Interviewer: What is the target, and where is the site?

Designer: It is bacterial glutamate 5-kinase, possibly a single domain of it. The site combines helical stretches, strands and neighbouring loops. All structures and binding changes here are predicted, not measured.

Interviewer: The target sequence is: MDCPCAARAGTLTVDAGAREAIVGGKRSLLPSGVRHVDGDFGRGDPVDLADAHGAVFARGLSAYDANELRRIAGRHTADIEAVLGYRYLDEAVHRDDLAVL

The starting antibody Fv is: VH: QVQLVQSGAEVVKPGASVKVSCKASGYTFTAYDIHWVRQAPGQGLEWIGSIFPRAGNTNYAQKFQGRATLTVDTSISTAYMELSRLRSDDTAVYYCTRYNDETGIPFDVWGKGTTVTVSS VL: DIVMTQTPLSLSVTPGQPASISCKSSQSVYNEYYGDLLSWYLQKPGQSPQSLIYKVSNRASGVPDRFSGSGSGTDFTLKISRVEAEDVGVYYCGQGVNYPATFGSGTKVEIK

This is the structural model for those sequences.
Amino acid sequence: MDCPCAARAGTLTVDAGAREAIVGGKRSLLPSGVRHVDGDFGRGDPVDLADAHGAVFARGLSAYDANELRRIAGRHTADIEAVLGYRYLDEAVHRDDLAVL
Amino acid sequence: QVQLVQSGAEVVKPGASVKVSCKASGYTFTAYDIHWVRQAPGQGLEWIGSIFPRAGNTNYAQKFQGRATLTVDTSISTAYMELSRLRSDDTAVYYCTRYNDETGIPFDVWGKGTTVTVSS
Amino acid sequence: DIVMTQTPLSLSVTPGQPASISCKSSQSVYNEYYGDLLSWYLQKPGQSPQSLIYKVSNRASGVPDRFSGSGSGTDFTLKISRVEAEDVGVYYCGQGVNYPATFGSGTKVEIK
């Protein structure tokens, strides 16, 4: 019965340091702050950001597709090109595309 | 108090497998990575791999890819490391340790270790 | 893999004298959220490793202030201002910023 119009295409599990920086510091989510990627989505698709306990604390637009994020999750921004063969953006979710709940 | 309690010593033959357990208490097991590190006699520390218990995702050092299997049973707050096709140079003390990303303290709690001896 | 090079491999120290251990990483151990994630561990004889220093310079709970860490980039140092008998053991530097997590080969500290 719940409306699916607010559904997100996936969920990113975010480490505690990244969550603190996002919530308290209004910073972007970088690949190094991503612990786990749930779902299938493309670049620009909406995703939930959740803590290690599964609690959603923010929402945003993913800069990379789900498979790209799985490959770079946990990696420093400087390693993106080495892993993917290219670097589209530095961020997994840019602060301008991110809404803290 | 946060504790990691490991299973007892194992003596096994070459070619066999061993499964070591690590029971966690005193914290939310599903929220923290468990890492496995071994130490051969008289040697340093060697990382085997990690597991995130809530999602079950794992990482392995290339040396152990295909031989080590990390699993969890969240209902009893227990992590397992299974190592297959054992050789004499797998004789070591195997440690489980917790990674605490909330404080940025890697490997903040260690188990006492499980000695695995491959036939002498 | 990030190679951690630790020197010296062994120290024999007169009680009350200082000790210094170097750790060099083959590449950056910088984490974009936590800074340099360089840690030091002490393994006393017959025991598991225990956390000593984290994030370069922060002492773990219960670690005496005679232990201090410093450094940046790829060069890090652990200092013991006055070595005591209880400080005997093997000291390891380590990083978990990139997998595989890697450790230095260890520095054995003993009293002469």

Designer: Numbering is sequential along each chain. Antibody residues are marked heavy-chain or light-chain; the rest belong to the target.

Interviewer: Assume heavy-chain D101S and G104E and light-chain Y99F are introduced. Only the aspartate has steady contacts: it pairs with R35 and hydrogen-bonds to A16's backbone, close to negatively charged D15. Is binding predicted to drop?

Designer: No, it's predicted to rise, and this becomes the template, the best design so far. Heavy-chain E104 takes over the R35 salt bridge, while the serine makes little contact. The acid may be better placed, though it too lies near D15 and no replacement is isolated.

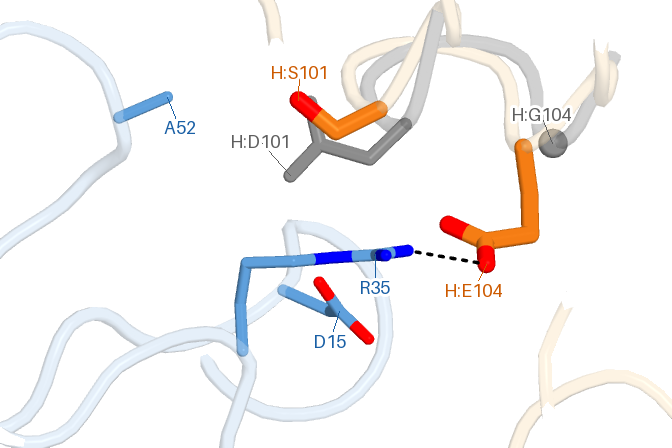
Heavy-chain D101S and G104E near target D15, R35 and A52, with the old binder overlaid on the new pose, old side chains gray, new ones orange and target residues blue. Only one of the repeated predictions is pictured each time, with dashes for its possible hydrogen bonds; the text follows the consensus of the predictions, so the two can differ.

Interviewer: Heavy-chain S101 grazes D15, A16 and A52. Light-chain Y33 nestles among G17, A18, A21, L30, S32 and G33, hydrogen-bonding to the S28 and L30 backbones. Tighter or looser after heavy-chain S101R and light-chain Y33V?

Designer: Far looser, by prediction, with no reliable pose. Valine probably cannot fill the tyrosine's space, though the arginine may also interfere.

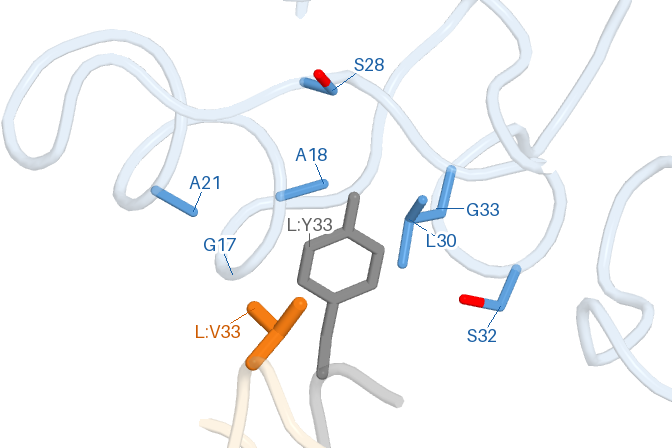
Light-chain Y33V among target G17, A18, S28 and L30.

Interviewer: Heavy-chain E102 hydrogen-bonds to H53; light-chain N98 brushes G74 and R75. I need at least the template's binding. Does heavy-chain E102T with light-chain N98W clear that bar?

Designer: No, it is predicted to fall short. Tryptophan rests against G74 and R75, but threonine only grazes A16. The added packing may not repay the lost H53 bond.

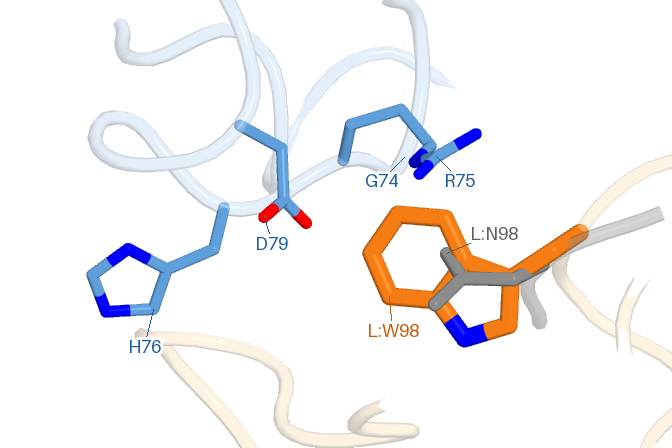
Light-chain N98W beside target G74, R75 and H76.

Interviewer: Heavy-chain N57 hydrogen-bonds to D38 and V37's backbone. Light-chain V97 skims G74, and light-chain P100 has no steady contact. Does heavy-chain N57D with light-chain V97I and P100T reduce affinity?

Designer: No, predicted affinity rises, and all three enter the template. The aspartate lies against H36 and hydrogen-bonds to it; neither light-chain replacement holds a contact. An acid plausibly suits the R35 and H36 neighbourhood, but the light-chain changes could help indirectly.

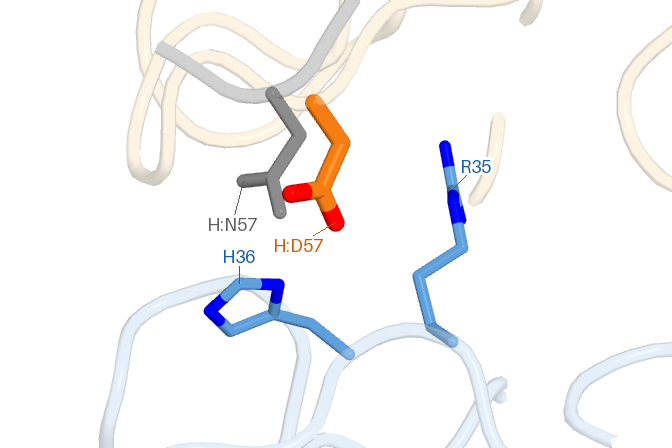
Heavy-chain N57D near target R35 and H36, with the old binder overlaid on the new pose.

Interviewer: Heavy-chain E102 still bonds to H53. Light-chain Y34 touches D15 and bonds to the A16 and G17 backbones. Up, down, or flat after heavy-chain E102D and light-chain Y34S?

Designer: Up, in the prediction, so both are kept. The shorter acid retains its H53 bond and adds packing. Serine scarcely reaches G17, but heavy-chain E104 now bonds to G17's backbone, and light-chain N31 to S32's. Removing the ring may let these neighbours settle closer.

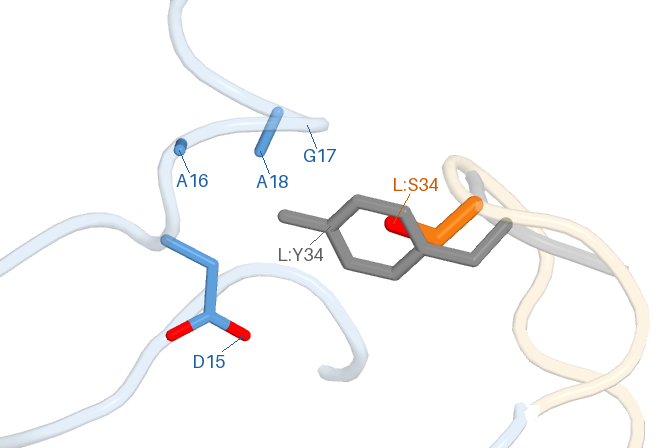
Light-chain Y34S beside target D15, A16 and G17.

Interviewer: Light-chain Y33 occupies its pocket by L30, and light-chain F99 now lies against R35, A73 and G74. Could you tell me whether light-chain Y33E and F99Y improve on the template?

Designer: No, predicted binding declines. The new tyrosine bonds to D15 and V34's backbone, but glutamate keeps only G17, A18 and L30, without the backbone bonds. That loss probably outweighs the gain.

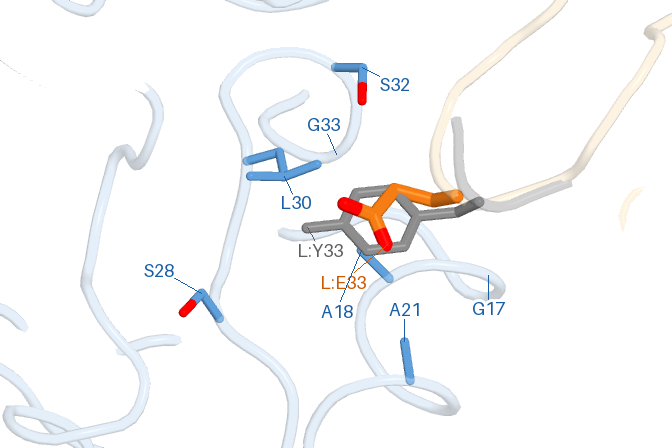
Light-chain Y33E among target G17, A18, S28 and L30.

Interviewer: Assume heavy-chain T30G with light-chain N31V and F99L. The threonine grazes A52, the asparagine bonds to S32's backbone, and the phenylalanine covers R35, A73 and G74. Is binding predicted to drop?

Designer: Yes, it's predicted to drop. Glycine and valine make no lasting contact, leucine keeps only R35, and light-chain E32 and Y33 lose some packing. The light-chain grip seems to loosen in several places.

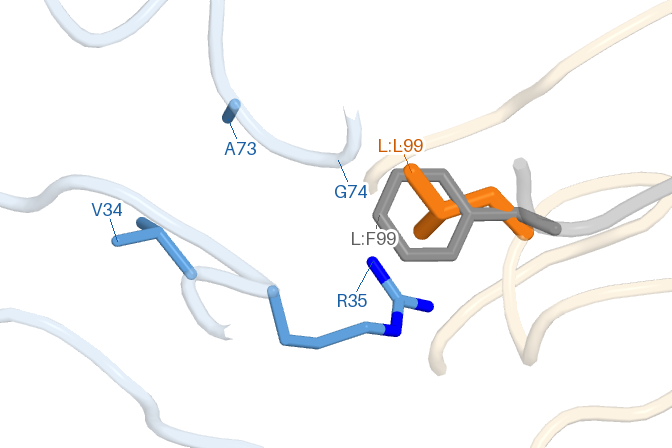
Light-chain F99L near target R35, A73 and G74.

Interviewer: Heavy-chain D57 now pairs with R35 as well as bonding to H36, heavy-chain E104 meets A16 and G17, and light-chain Y33 fills its pocket. Tighter or looser after heavy-chain D57T and E104Y with light-chain Y33L?

Designer: Much looser, as modelled, and no dependable pose emerges. Giving up hydrogen bonds in three places could explain it.

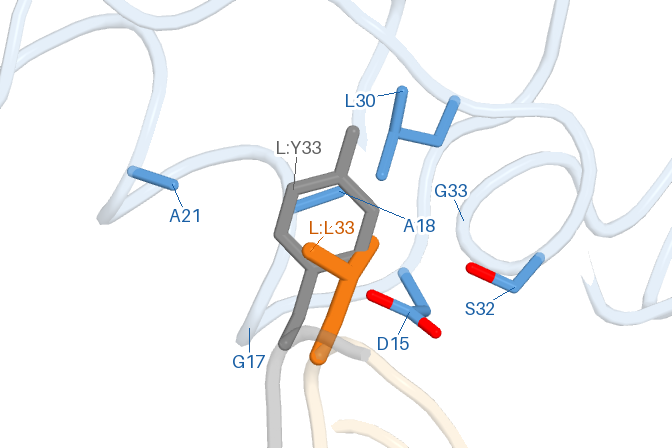
Light-chain Y33L among target G17, A18, A21 and L30.

Interviewer: Heavy-chain D57S and light-chain F99Y replace two residues that both contact R35. Does this variant at least equal the template?

Designer: Yes, its predicted binding roughly matches, and the template stays. Serine only brushes H36, while tyrosine bonds to D15 and the V34 and R35 backbones. Gain and loss may cancel, which also points to light-chain Y33E as the likelier problem in round six.

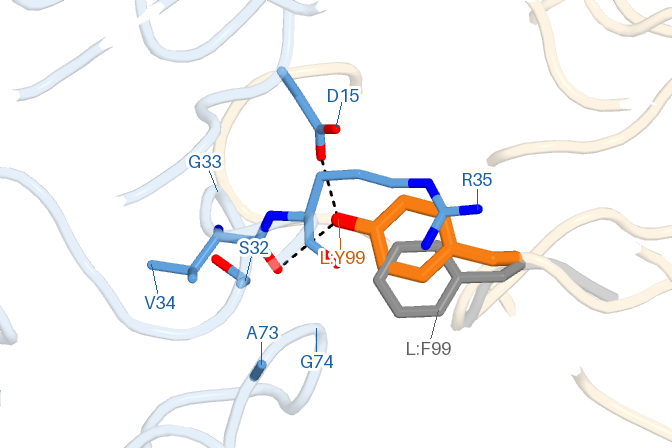
Light-chain F99Y near target D15, V34 and R35.

Interviewer: Heavy-chain F52 leans on R35 and H36, light-chain Y33 on the L30 pocket, and light-chain F99 on R35, A73 and G74. Does heavy-chain F52D with light-chain Y33K and F99L reduce affinity?

Designer: Yes, predicted affinity falls sharply, leaving the pose uncertain. Removing three aromatic rings probably strips away too much packing surface.

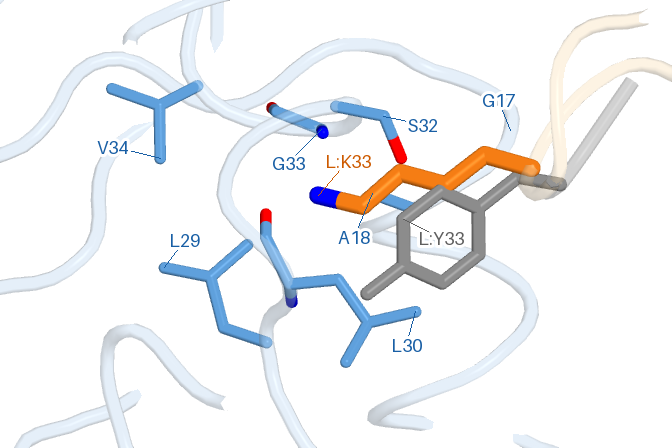
Light-chain Y33K, overlaid on the template's pose, near target G17, A18 and L30.

Interviewer: Heavy-chain T28 skims H53, heavy-chain E104 bonds to G17's backbone, and light-chain F99 covers R35, A73 and G74. Up, down, or flat after heavy-chain T28I and E104F with light-chain F99Q?

Designer: Down, by prediction. Isoleucine meets H53 and the new phenylalanine meets A16 and G17, but glutamine retains only R35. Hydrogen bonds to G17 and H53 disappear, as does light-chain N31's to S32. Greasy contact apparently cannot make up for these losses.

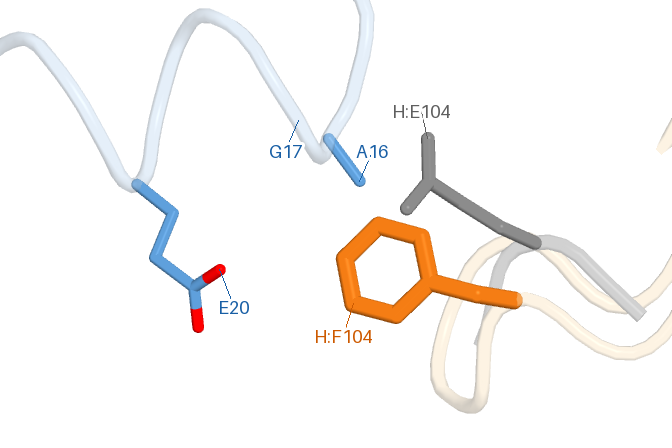
Heavy-chain E104F beside target A16, G17 and E20.

Interviewer: Heavy-chain A31 touches A52 and H53, heavy-chain D33 pairs with R35, and light-chain E32 bonds to S32 and T77. Against the template, do heavy-chain A31L and D33N with light-chain E32R improve binding?

Designer: No, computed binding declines steeply, with no trustworthy pose. Asparagine cannot form the salt bridge, and arginine may be unwelcome near R27 and R75. Leucine's bulk could contribute too.

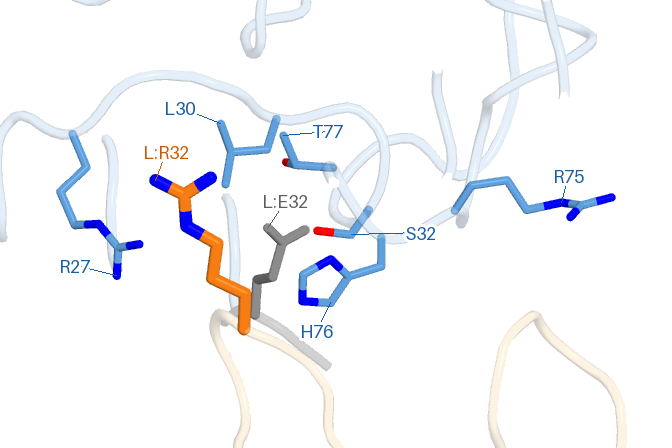
Light-chain E32R, overlaid on the template's pose, near target R27, S32, R75 and T77.

Interviewer: Assume heavy-chain T30I with light-chain Y30F and Y33K. The first two positions graze A52 and H76 respectively; the third fills the L30 pocket. Is binding predicted to drop?

Designer: Yes, the predicted drop is large. The first two remain peripheral, while lysine pairs with D15 and abandons S28 and L30. A salt bridge seems a poor substitute for the tyrosine's fit.

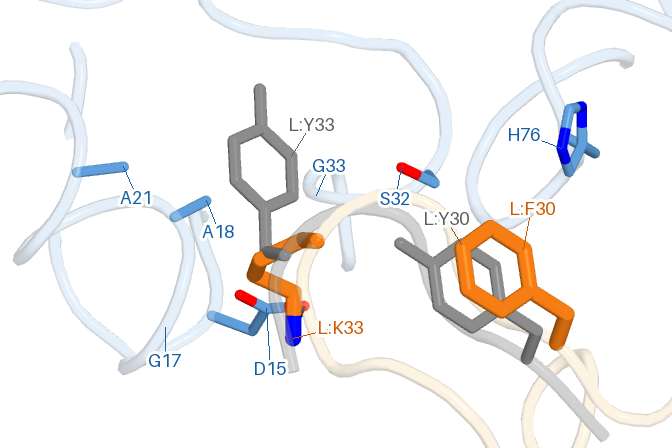
Light-chain Y33K and Y30F with target D15, G17, A18 and H76.

Interviewer: Heavy-chain R54 pairs with D38 and bonds to T13 and A52's backbone. Heavy-chain D57 holds R35 and H36, while heavy-chain S101 skims A16 and A52. Tighter or looser after heavy-chain R54V, D57P and S101F?

Designer: Far looser, in the prediction. Phenylalanine reaches T13, R35 and A52, but valine loses contact and proline hardly meets H36. Dismantling the polar network is the likely cost.

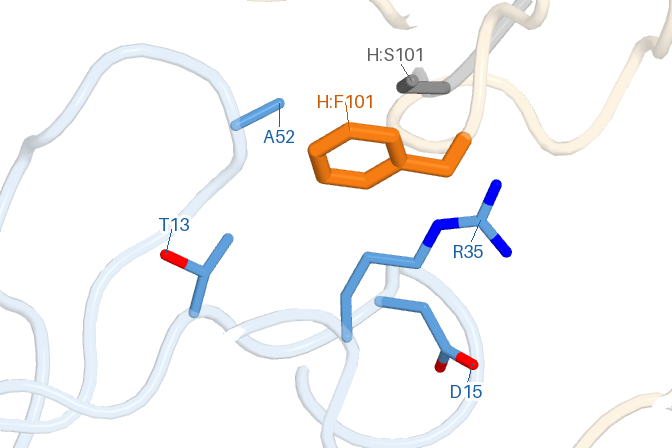
Heavy-chain S101F near target T13, R35 and A52.

Interviewer: Heavy-chain D102 bonds to H53, light-chain N31 to S32, and light-chain Y33 to S28 and L30. Does heavy-chain D102N with light-chain N31Y and Y33F reach the template's standard?

Designer: No, it is predicted to fall far short, without a settled pose. Phenylalanine lacks tyrosine's hydrogen-bonding hydroxyl, which may matter, although the other replacements could share the blame.

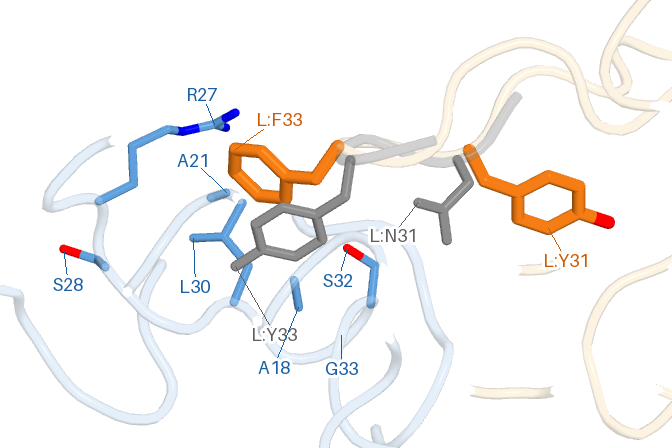
Light-chain Y33F and N31Y, overlaid on the template's pose, near target S28, L30 and S32.

Interviewer: Heavy-chain F52 rests on R35 and H36, light-chain Y30 brushes H76, and light-chain Y33 sits in its pocket. Does heavy-chain F52Y with light-chain Y30L and Y33L reduce affinity?

Designer: Yes, it greatly reduces predicted affinity. The first two keep their contacts, but light-chain L33 touches only A18 and L30, and heavy-chain R54 and light-chain E32 each lose a hydrogen bond. An underfilled pocket is the likeliest cause.

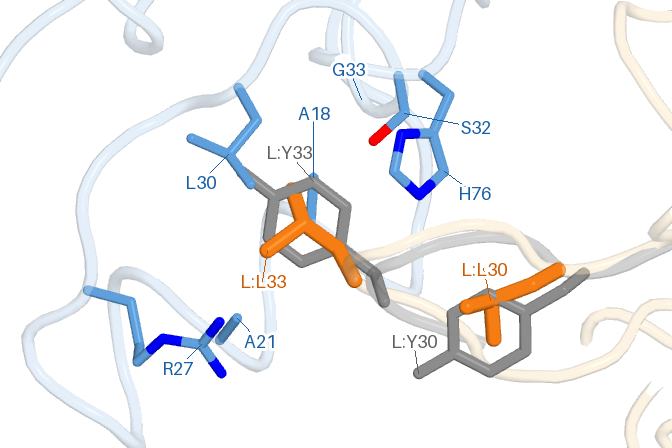
Light-chain Y33L and Y30L with target A18, L30 and H76.

Interviewer: Which design comes out best?

Designer: The round-five template, predicted to bind far better than the start, with a confidently modelled interface. It carries heavy-chain N57D, D101S, E102D and G104E, and light-chain Y34S, V97I, Y99F and P100T.

Its sequence is: VH: QVQLVQSGAEVVKPGASVKVSCKASGYTFTAYDIHWVRQAPGQGLEWIGSIFPRAGDTNYAQKFQGRATLTVDTSISTAYMELSRLRSDDTAVYYCTRYNSDTEIPFDVWGKGTTVTVSS VL: DIVMTQTPLSLSVTPGQPASISCKSSQSVYNEYSGDLLSWYLQKPGQSPQSLIYKVSNRASGVPDRFSGSGSGTDFTLKISRVEAEDVGVYYCGQGINFTATFGSGTKVEIK

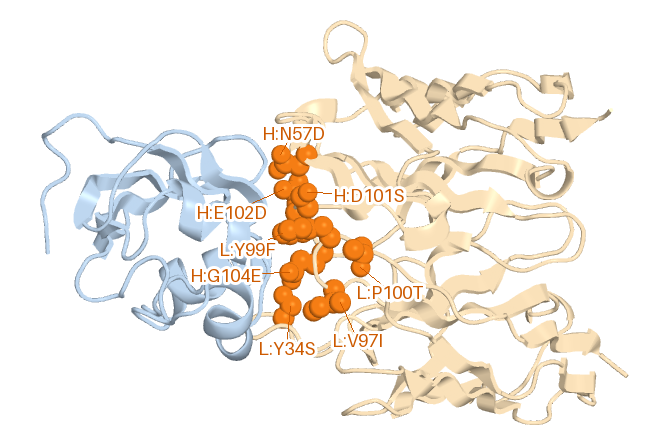
The final complex, with the target pale blue, the binder pale orange and side chains that differ from the start as orange spheres.

Interviewer: What does this target want from a binder?

Designer: The predictions favor tyrosine at light-chain 33, combining broad packing with backbone hydrogen bonds. Every variant replacing it fares worse, though none changes it alone. Beside it, they favor light-chain N31 and E32 for hydrogen bonding, a small residue at light-chain 34, and an aromatic ring at light-chain 99.

Around R35, H36 and D38, they favor acidic heavy-chain D33, aromatic heavy-chain F52 and basic heavy-chain R54. Aspartate suits heavy-chain 57, though serine is tolerated alongside light-chain F99Y. The acids at heavy-chain 102 and 104 supply bonds to H53 and G17. The predictions argue against trading these polar contacts for hydrophobic bulk, or the central rings for smaller or charged side chains.